The starting design was a 74-residue helical minibinder that rested its first and third helices against a mostly helical face of Cmr5, a CRISPR type III-B/RAMP module-associated protein from Candidatus Saccharibacteria. Every structure and binding effect described here was predicted by computation, and none was measured.

Target sequence: MNGAVDQRYFDAAYDLLSKNGKDSTFFERLRGYASSMAVMMRHTSLPAAVLVYGSDGDTKDRKATLETVRAILEQLGESSISSNDLRGYYDEDKAKQAVICSNVLSSLLAIRQVCLMLIGEEVHQHGKK

Starting binder sequence: SKEFIEIILEVLKELEESLKERIEESPDNEELEVFLEAVEEFMKLLKSGGGVSESELIPILIILIEEYIKILEQ

Binder helix 1 ran from the target's Arg87 and Tyr90 past Ala48 and Ser45 to His43. Helix 3 covered the target's Leu51, Val52 and Met40 and also reached His43. Each step edited the parent sequence, meaning the best design so far, and was compared with it.

Step 1 made the edit Arg22Gln in helix 1. Arg22 had hydrogen-bonded to and leaned against the target's His43, close to the like charge of target Arg42. The edit was computed to be unfavorable. The variant had no reliable placement, but in this background, losing the His43 contact may have outweighed any relief from repulsion.

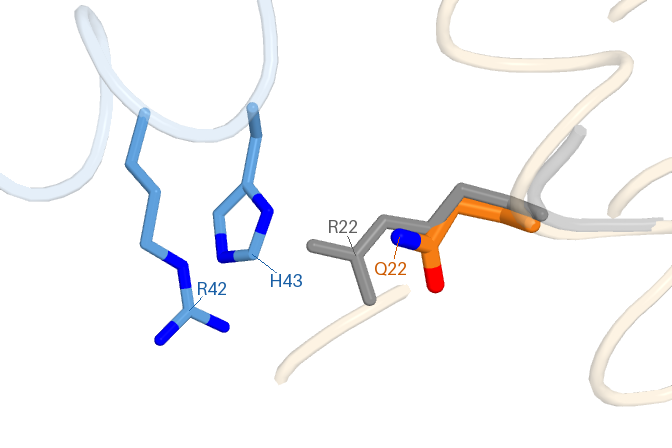
Arg22Gln is overlaid on the parent pose near target Arg42 and His43, with the old side chain gray, the new one orange and target residues blue. Throughout, dashed lines are the polar contacts of just the one model drawn; only those that persist from model to model count as bonds in the text.

Step 2 combined Ile58Met and Ile65Val in helix 3. Ile58 had only grazed the target's Leu51, whereas Ile65 sat against Met40, Ala48 and Val52. The pair was computed to be unfavorable, and its binding position was uncertain. Valine is one carbon smaller and may have underfilled that hydrophobic patch, although Met58 could share the blame.

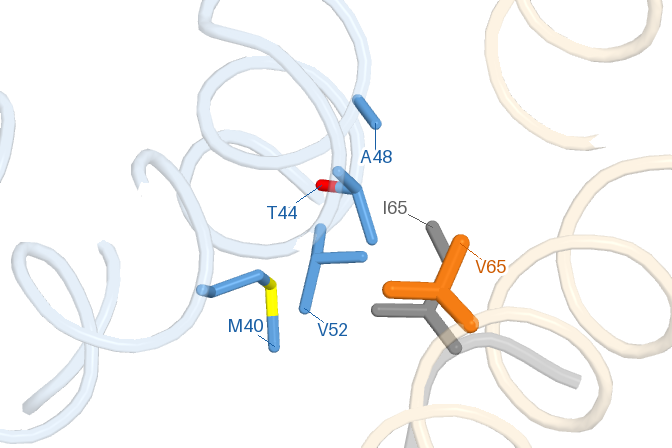
Ile65Val is shown with target Met40, Thr44, Ala48 and Val52.

Step 3 introduced Ile7Leu, Ile8Lys and Val11His. On the target, Ile7 had contacted Leu86, Arg87 and Tyr90, Ile8 had brushed Leu51, and Val11 had nestled against Ala48, Leu51 and Tyr90. Together the edits were computed to be unfavorable. No dependable complex emerged. A larger, polar histidine plausibly fitted poorly in valine's place, but its effect was not isolated.

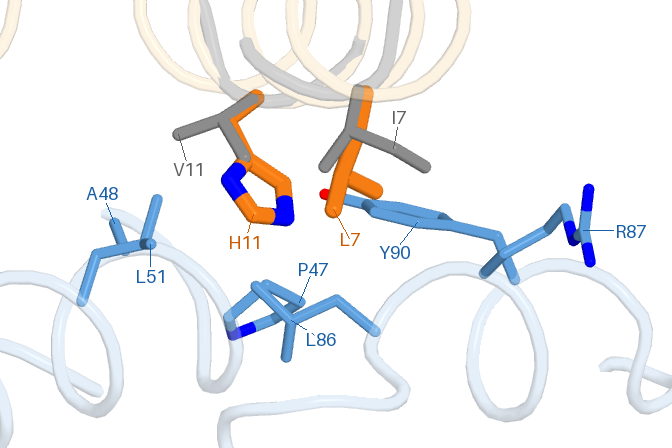
Val11His and Ile7Leu are overlaid on the parent pose with target Pro47, Ala48, Leu51, Leu86, Arg87 and Tyr90.

Step 4 changed the end of helix 3 with Leu72Ser and Glu73Lys. Leu72 had lain against the target's His43, and Glu73 had hardly reached Val39. This combination was computed to be unfavorable, with no clear binding position. Serine probably covered less of the histidine ring, and the charge reversal may also have mattered.

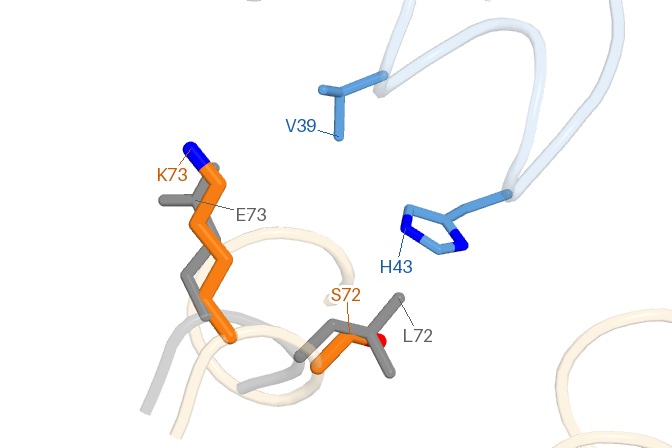
Leu72Ser and Glu73Lys are overlaid on the parent pose beside target Val39 and His43.

Step 5 paired Glu14Asp with Arg22Gln. Glu14 had touched and hydrogen-bonded to the target's Ser45 and Tyr90, while Arg22 engaged His43. The pair was computed to be favorable and became the parent sequence. Asp14 kept both hydrogen bonds and still rested on Ser45, though no longer on Tyr90. Gln22 made no lasting target contact, and binder Leu15 eased away from target Thr44. Since Gln22 alone had been unfavorable, the gain appeared to depend on Asp14, by itself or in combination. Its shorter side chain may have made the same bonds with less flexibility to give up.

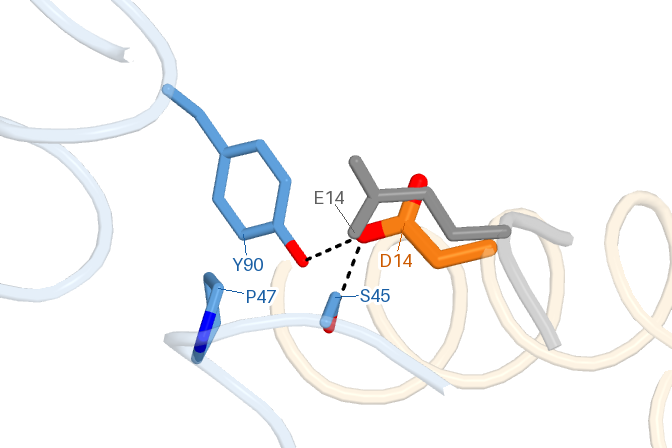
Glu14Asp is shown with target Ser45, Pro47 and Tyr90.

Step 6 tested Ser18Leu, at a helix 1 serine that hydrogen-bonded to the backbone of the target's His43. It was computed to be strongly unfavorable, and the binder could not be placed with confidence. Leucine's side chain cannot form that bond, and its bulk probably crowded a spot where the chains approached closely.

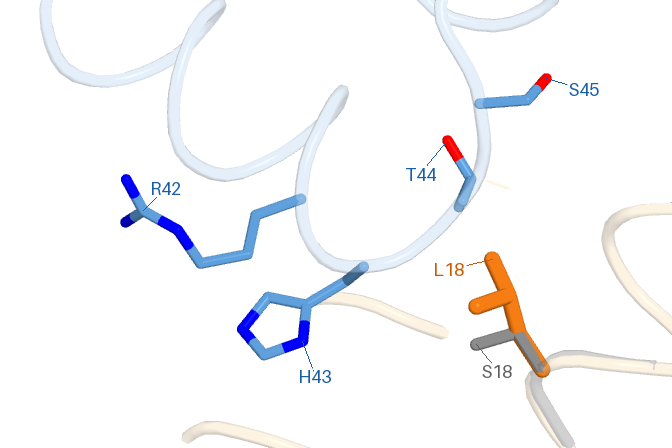
Ser18Leu is overlaid on the parent pose near target Arg42, His43, Thr44 and Ser45.

Step 7 joined Asp14Val to Ile65Leu. Asp14 had bonded to the target's Ser45 and Tyr90, and Ile65 had covered Met40, Ala48 and Val52. The result was computed to be highly unfavorable, leaving the binding position unresolved. Valine offers no side-chain hydrogen bonds, and leucine branches differently from isoleucine, so either edit could have been responsible.

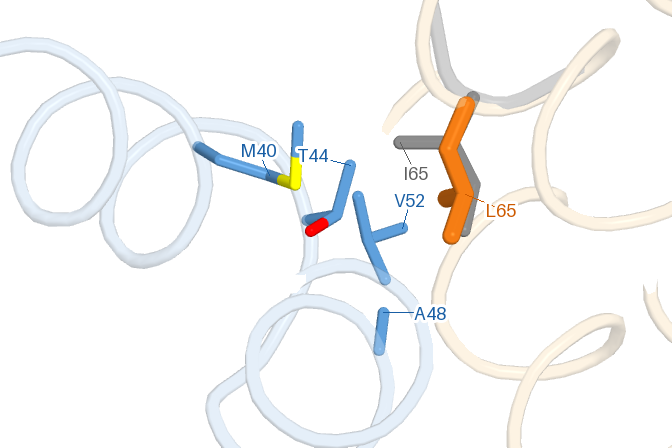
Ile65Leu is overlaid on the parent pose with target Met40, Thr44, Ala48 and Val52.

Step 8 brought Leu15Met, Glu66Lys and Leu72Glu. Leu15 had been in faint contact with the target's Thr44, Glu66 formed a salt bridge with its Arg62, and Leu72 rested on its His43. The set was computed to be unfavorable by a wide margin and gave no trustworthy structure. Lys66 would face a like charge and Glu72 would replace a hydrophobic contact, making both plausible causes.

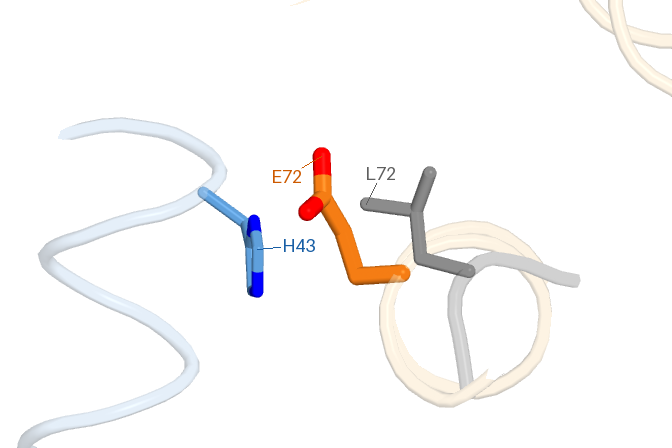
Leu72Glu is overlaid on the parent pose next to target His43.

Step 9 made Glu66Gln alone, altering the binder's salt-bridge partner for target Arg62. This edit was computed to be strongly unfavorable. The new contacts could not be established, but glutamine keeps nearly the same shape without the charge, which suggested that the negative charge itself mattered.

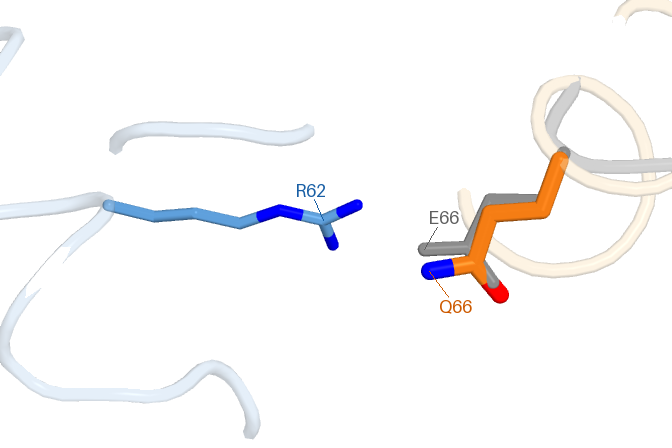
Glu66Gln is overlaid on the parent pose opposite target Arg62.

Step 10 tried Val11Thr, where valine sat among the target's Ala48, Leu51 and Tyr90. The swap was computed to be sharply unfavorable, with no secure placement. Threonine matches valine's shape but trades a methyl for a hydroxyl, which probably paid a price for leaving water to enter a nonpolar site.

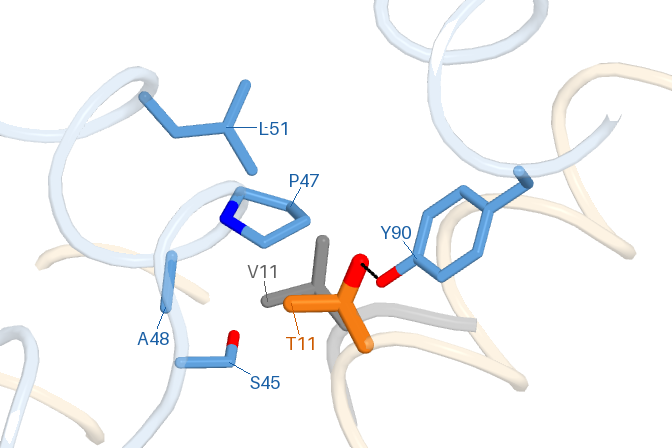
Val11Thr is shown with target Ser45, Pro47, Ala48, Leu51 and Tyr90.

Step 11 made Val11Asp, again replacing the contact with target Ala48, Leu51 and Tyr90. It too was computed to be very unfavorable. The modelled complex was unreliable, but burying a charge among these residues would be expected to be costly.

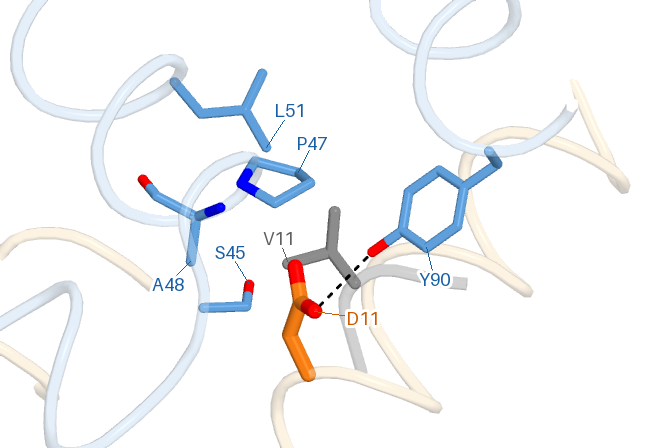
Val11Asp is shown with target Ser45, Pro47, Ala48, Leu51 and Tyr90.

Step 12 combined Val11Met, Ile62Leu and Glu66Gln. Val11 had occupied the same hydrophobic site, binder Ile62 had touched target Val52, and Glu66 had paired with target Arg62. The combination was computed to be strongly unfavorable and lacked a well-defined position. Because Glu66Gln alone had carried a large penalty, little could be concluded about Met11 or Leu62.

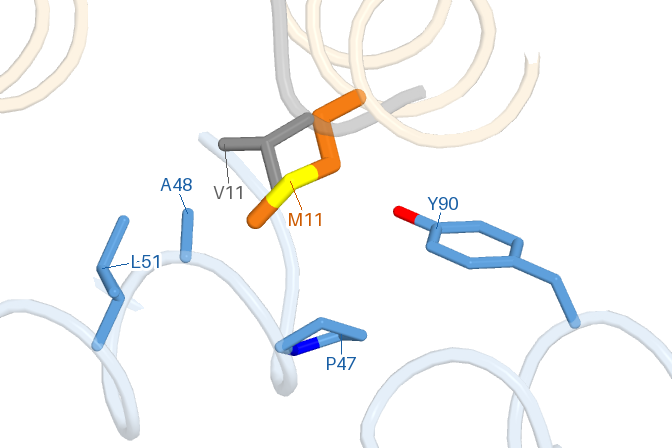
Val11Met is shown with target Pro47, Ala48, Leu51 and Tyr90.

Step 13 made Ile7Met, Ser18Lys and Glu66Gly. In the parent sequence, Ile7 contacted the target's Leu86 and Arg87, Ser18 bonded to the His43 backbone, and Glu66 bridged to Arg62. These edits were computed to be unfavorable, and the placement was again doubtful. Losing the serine and the salt bridge probably hurt, though the contacts did not explain why the penalty was milder than for single edits at those positions.

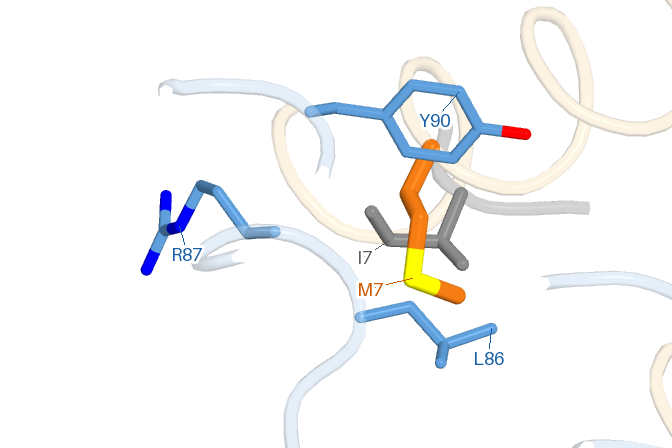
Ile7Met is shown with target Leu86, Arg87 and Tyr90.

Step 14 applied Asp14Leu and Ser18Asp to the residues that hydrogen-bonded with the target's Ser45, Tyr90 and His43 backbone. The pair was computed to be highly unfavorable, with no convincing complex. Leucine would forfeit the bonds at position 14, and a charged aspartate cannot donate a hydrogen bond as serine can, so both may have contributed.

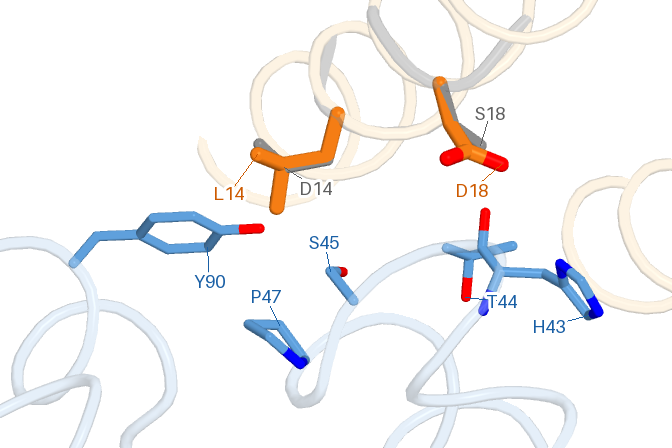
Asp14Leu and Ser18Asp are overlaid on the parent pose with target His43, Thr44, Ser45, Pro47 and Tyr90.

Step 15 introduced Phe4Lys, Glu10Asn and Ile69Met. Phe4 had no consistent target contact, Glu10 lay against the target's Tyr90, and Ile69 at this stage touched only His43. The set was computed to be favorable and was carried forward. Lys4 stayed clear of the target, Asn10 remained on Tyr90, and Met69 reached Val39 and Met40 as well as His43. Binder Asp14 lost its hydrogen bond to Ser45. Methionine's longer, flexible chain offered a plausible explanation for the gain, but none of these edits was tested alone.

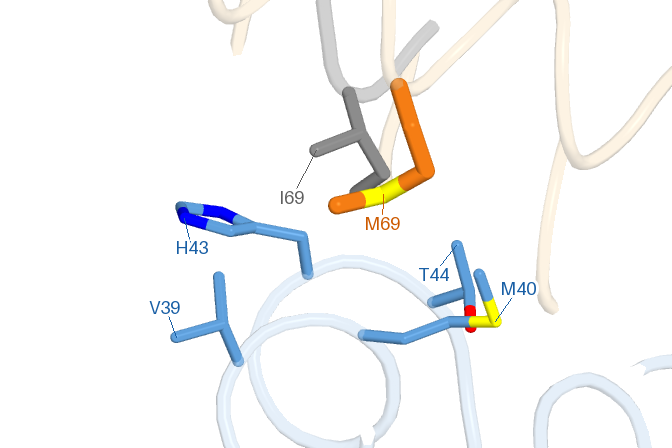
Ile69Met is shown with target Val39, Met40, His43 and Thr44.

Step 16 made Ile7Phe, where isoleucine now contacted the target's Leu86, Arg87 and Tyr90. The edit was computed to be favorable and was kept. Phe7 retained those neighbors and added Pro47 and Leu51, while binder Glu66 gained contact with target Val52. In exchange, binder Glu3 lost its packing and salt bridge with Arg87, and Val11 no longer touched Leu51. The broad ring probably filled this hydrophobic hollow well enough to outweigh those losses.

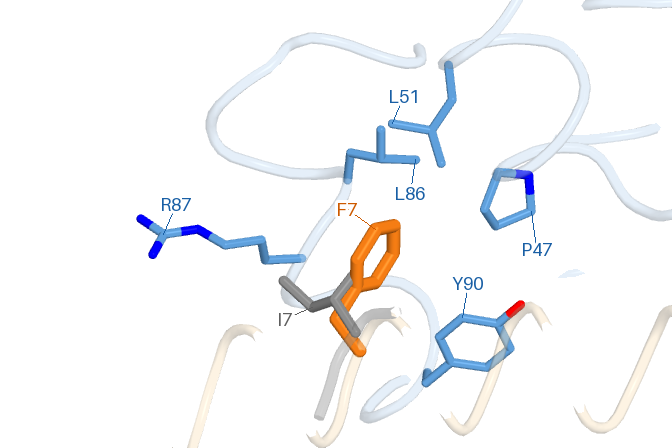
Ile7Phe is shown with target Pro47, Leu51, Leu86, Arg87 and Tyr90.

That variant was the best design overall, carrying Phe4Lys, Ile7Phe, Glu10Asn, Glu14Asp, Arg22Gln and Ile69Met. It was computed to be far more favorable than the start, and its interface was predicted with confidence.

Final binder sequence: SKEKIEFILNVLKDLEESLKEQIEESPDNEELEVFLEAVEEFMKLLKSGGGVSESELIPILIILIEEYMKILEQ

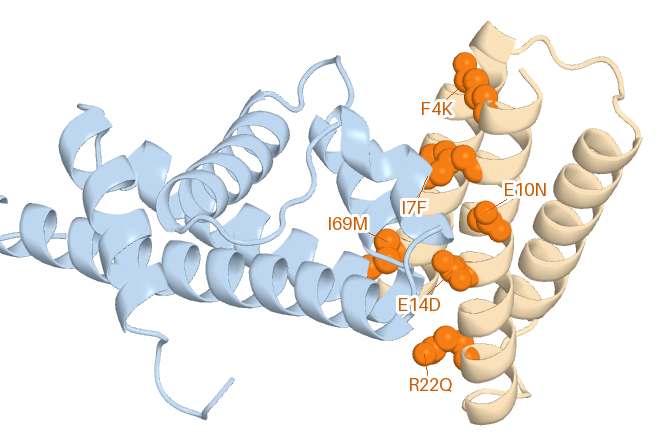
The whole final complex is shown with the target pale blue, the binder pale orange and the side chains that differ from the start as orange spheres.

Against this target, the predictions favored hydrophobic packing supported by precise polar contacts. On binder helix 1, they favored an aromatic ring at position 7 between the target's Pro47, Leu51, Leu86, Arg87 and Tyr90, and a small nonpolar valine at 11 against Ala48 and Tyr90. They also favored a short hydrogen-bonding aspartate at 14 for Tyr90 and a serine at 18 for the His43 backbone.

On helix 3, the clearest predicted need was a negative charge at 66, facing target Arg62. The best model also used aliphatic residues at 58, 61 and 62 on target Leu51, Ile65 on Met40, Ala48 and Val52, and Tyr68, Met69 and Leu72 around His43, although none of these was tested alone. The predictions argued against polar or charged residues at 11, bulk at 18 and loss of the charge at 66. More tentatively, they discouraged hydrophobic residues at 14, reshaping Ile65 and making position 72 polar.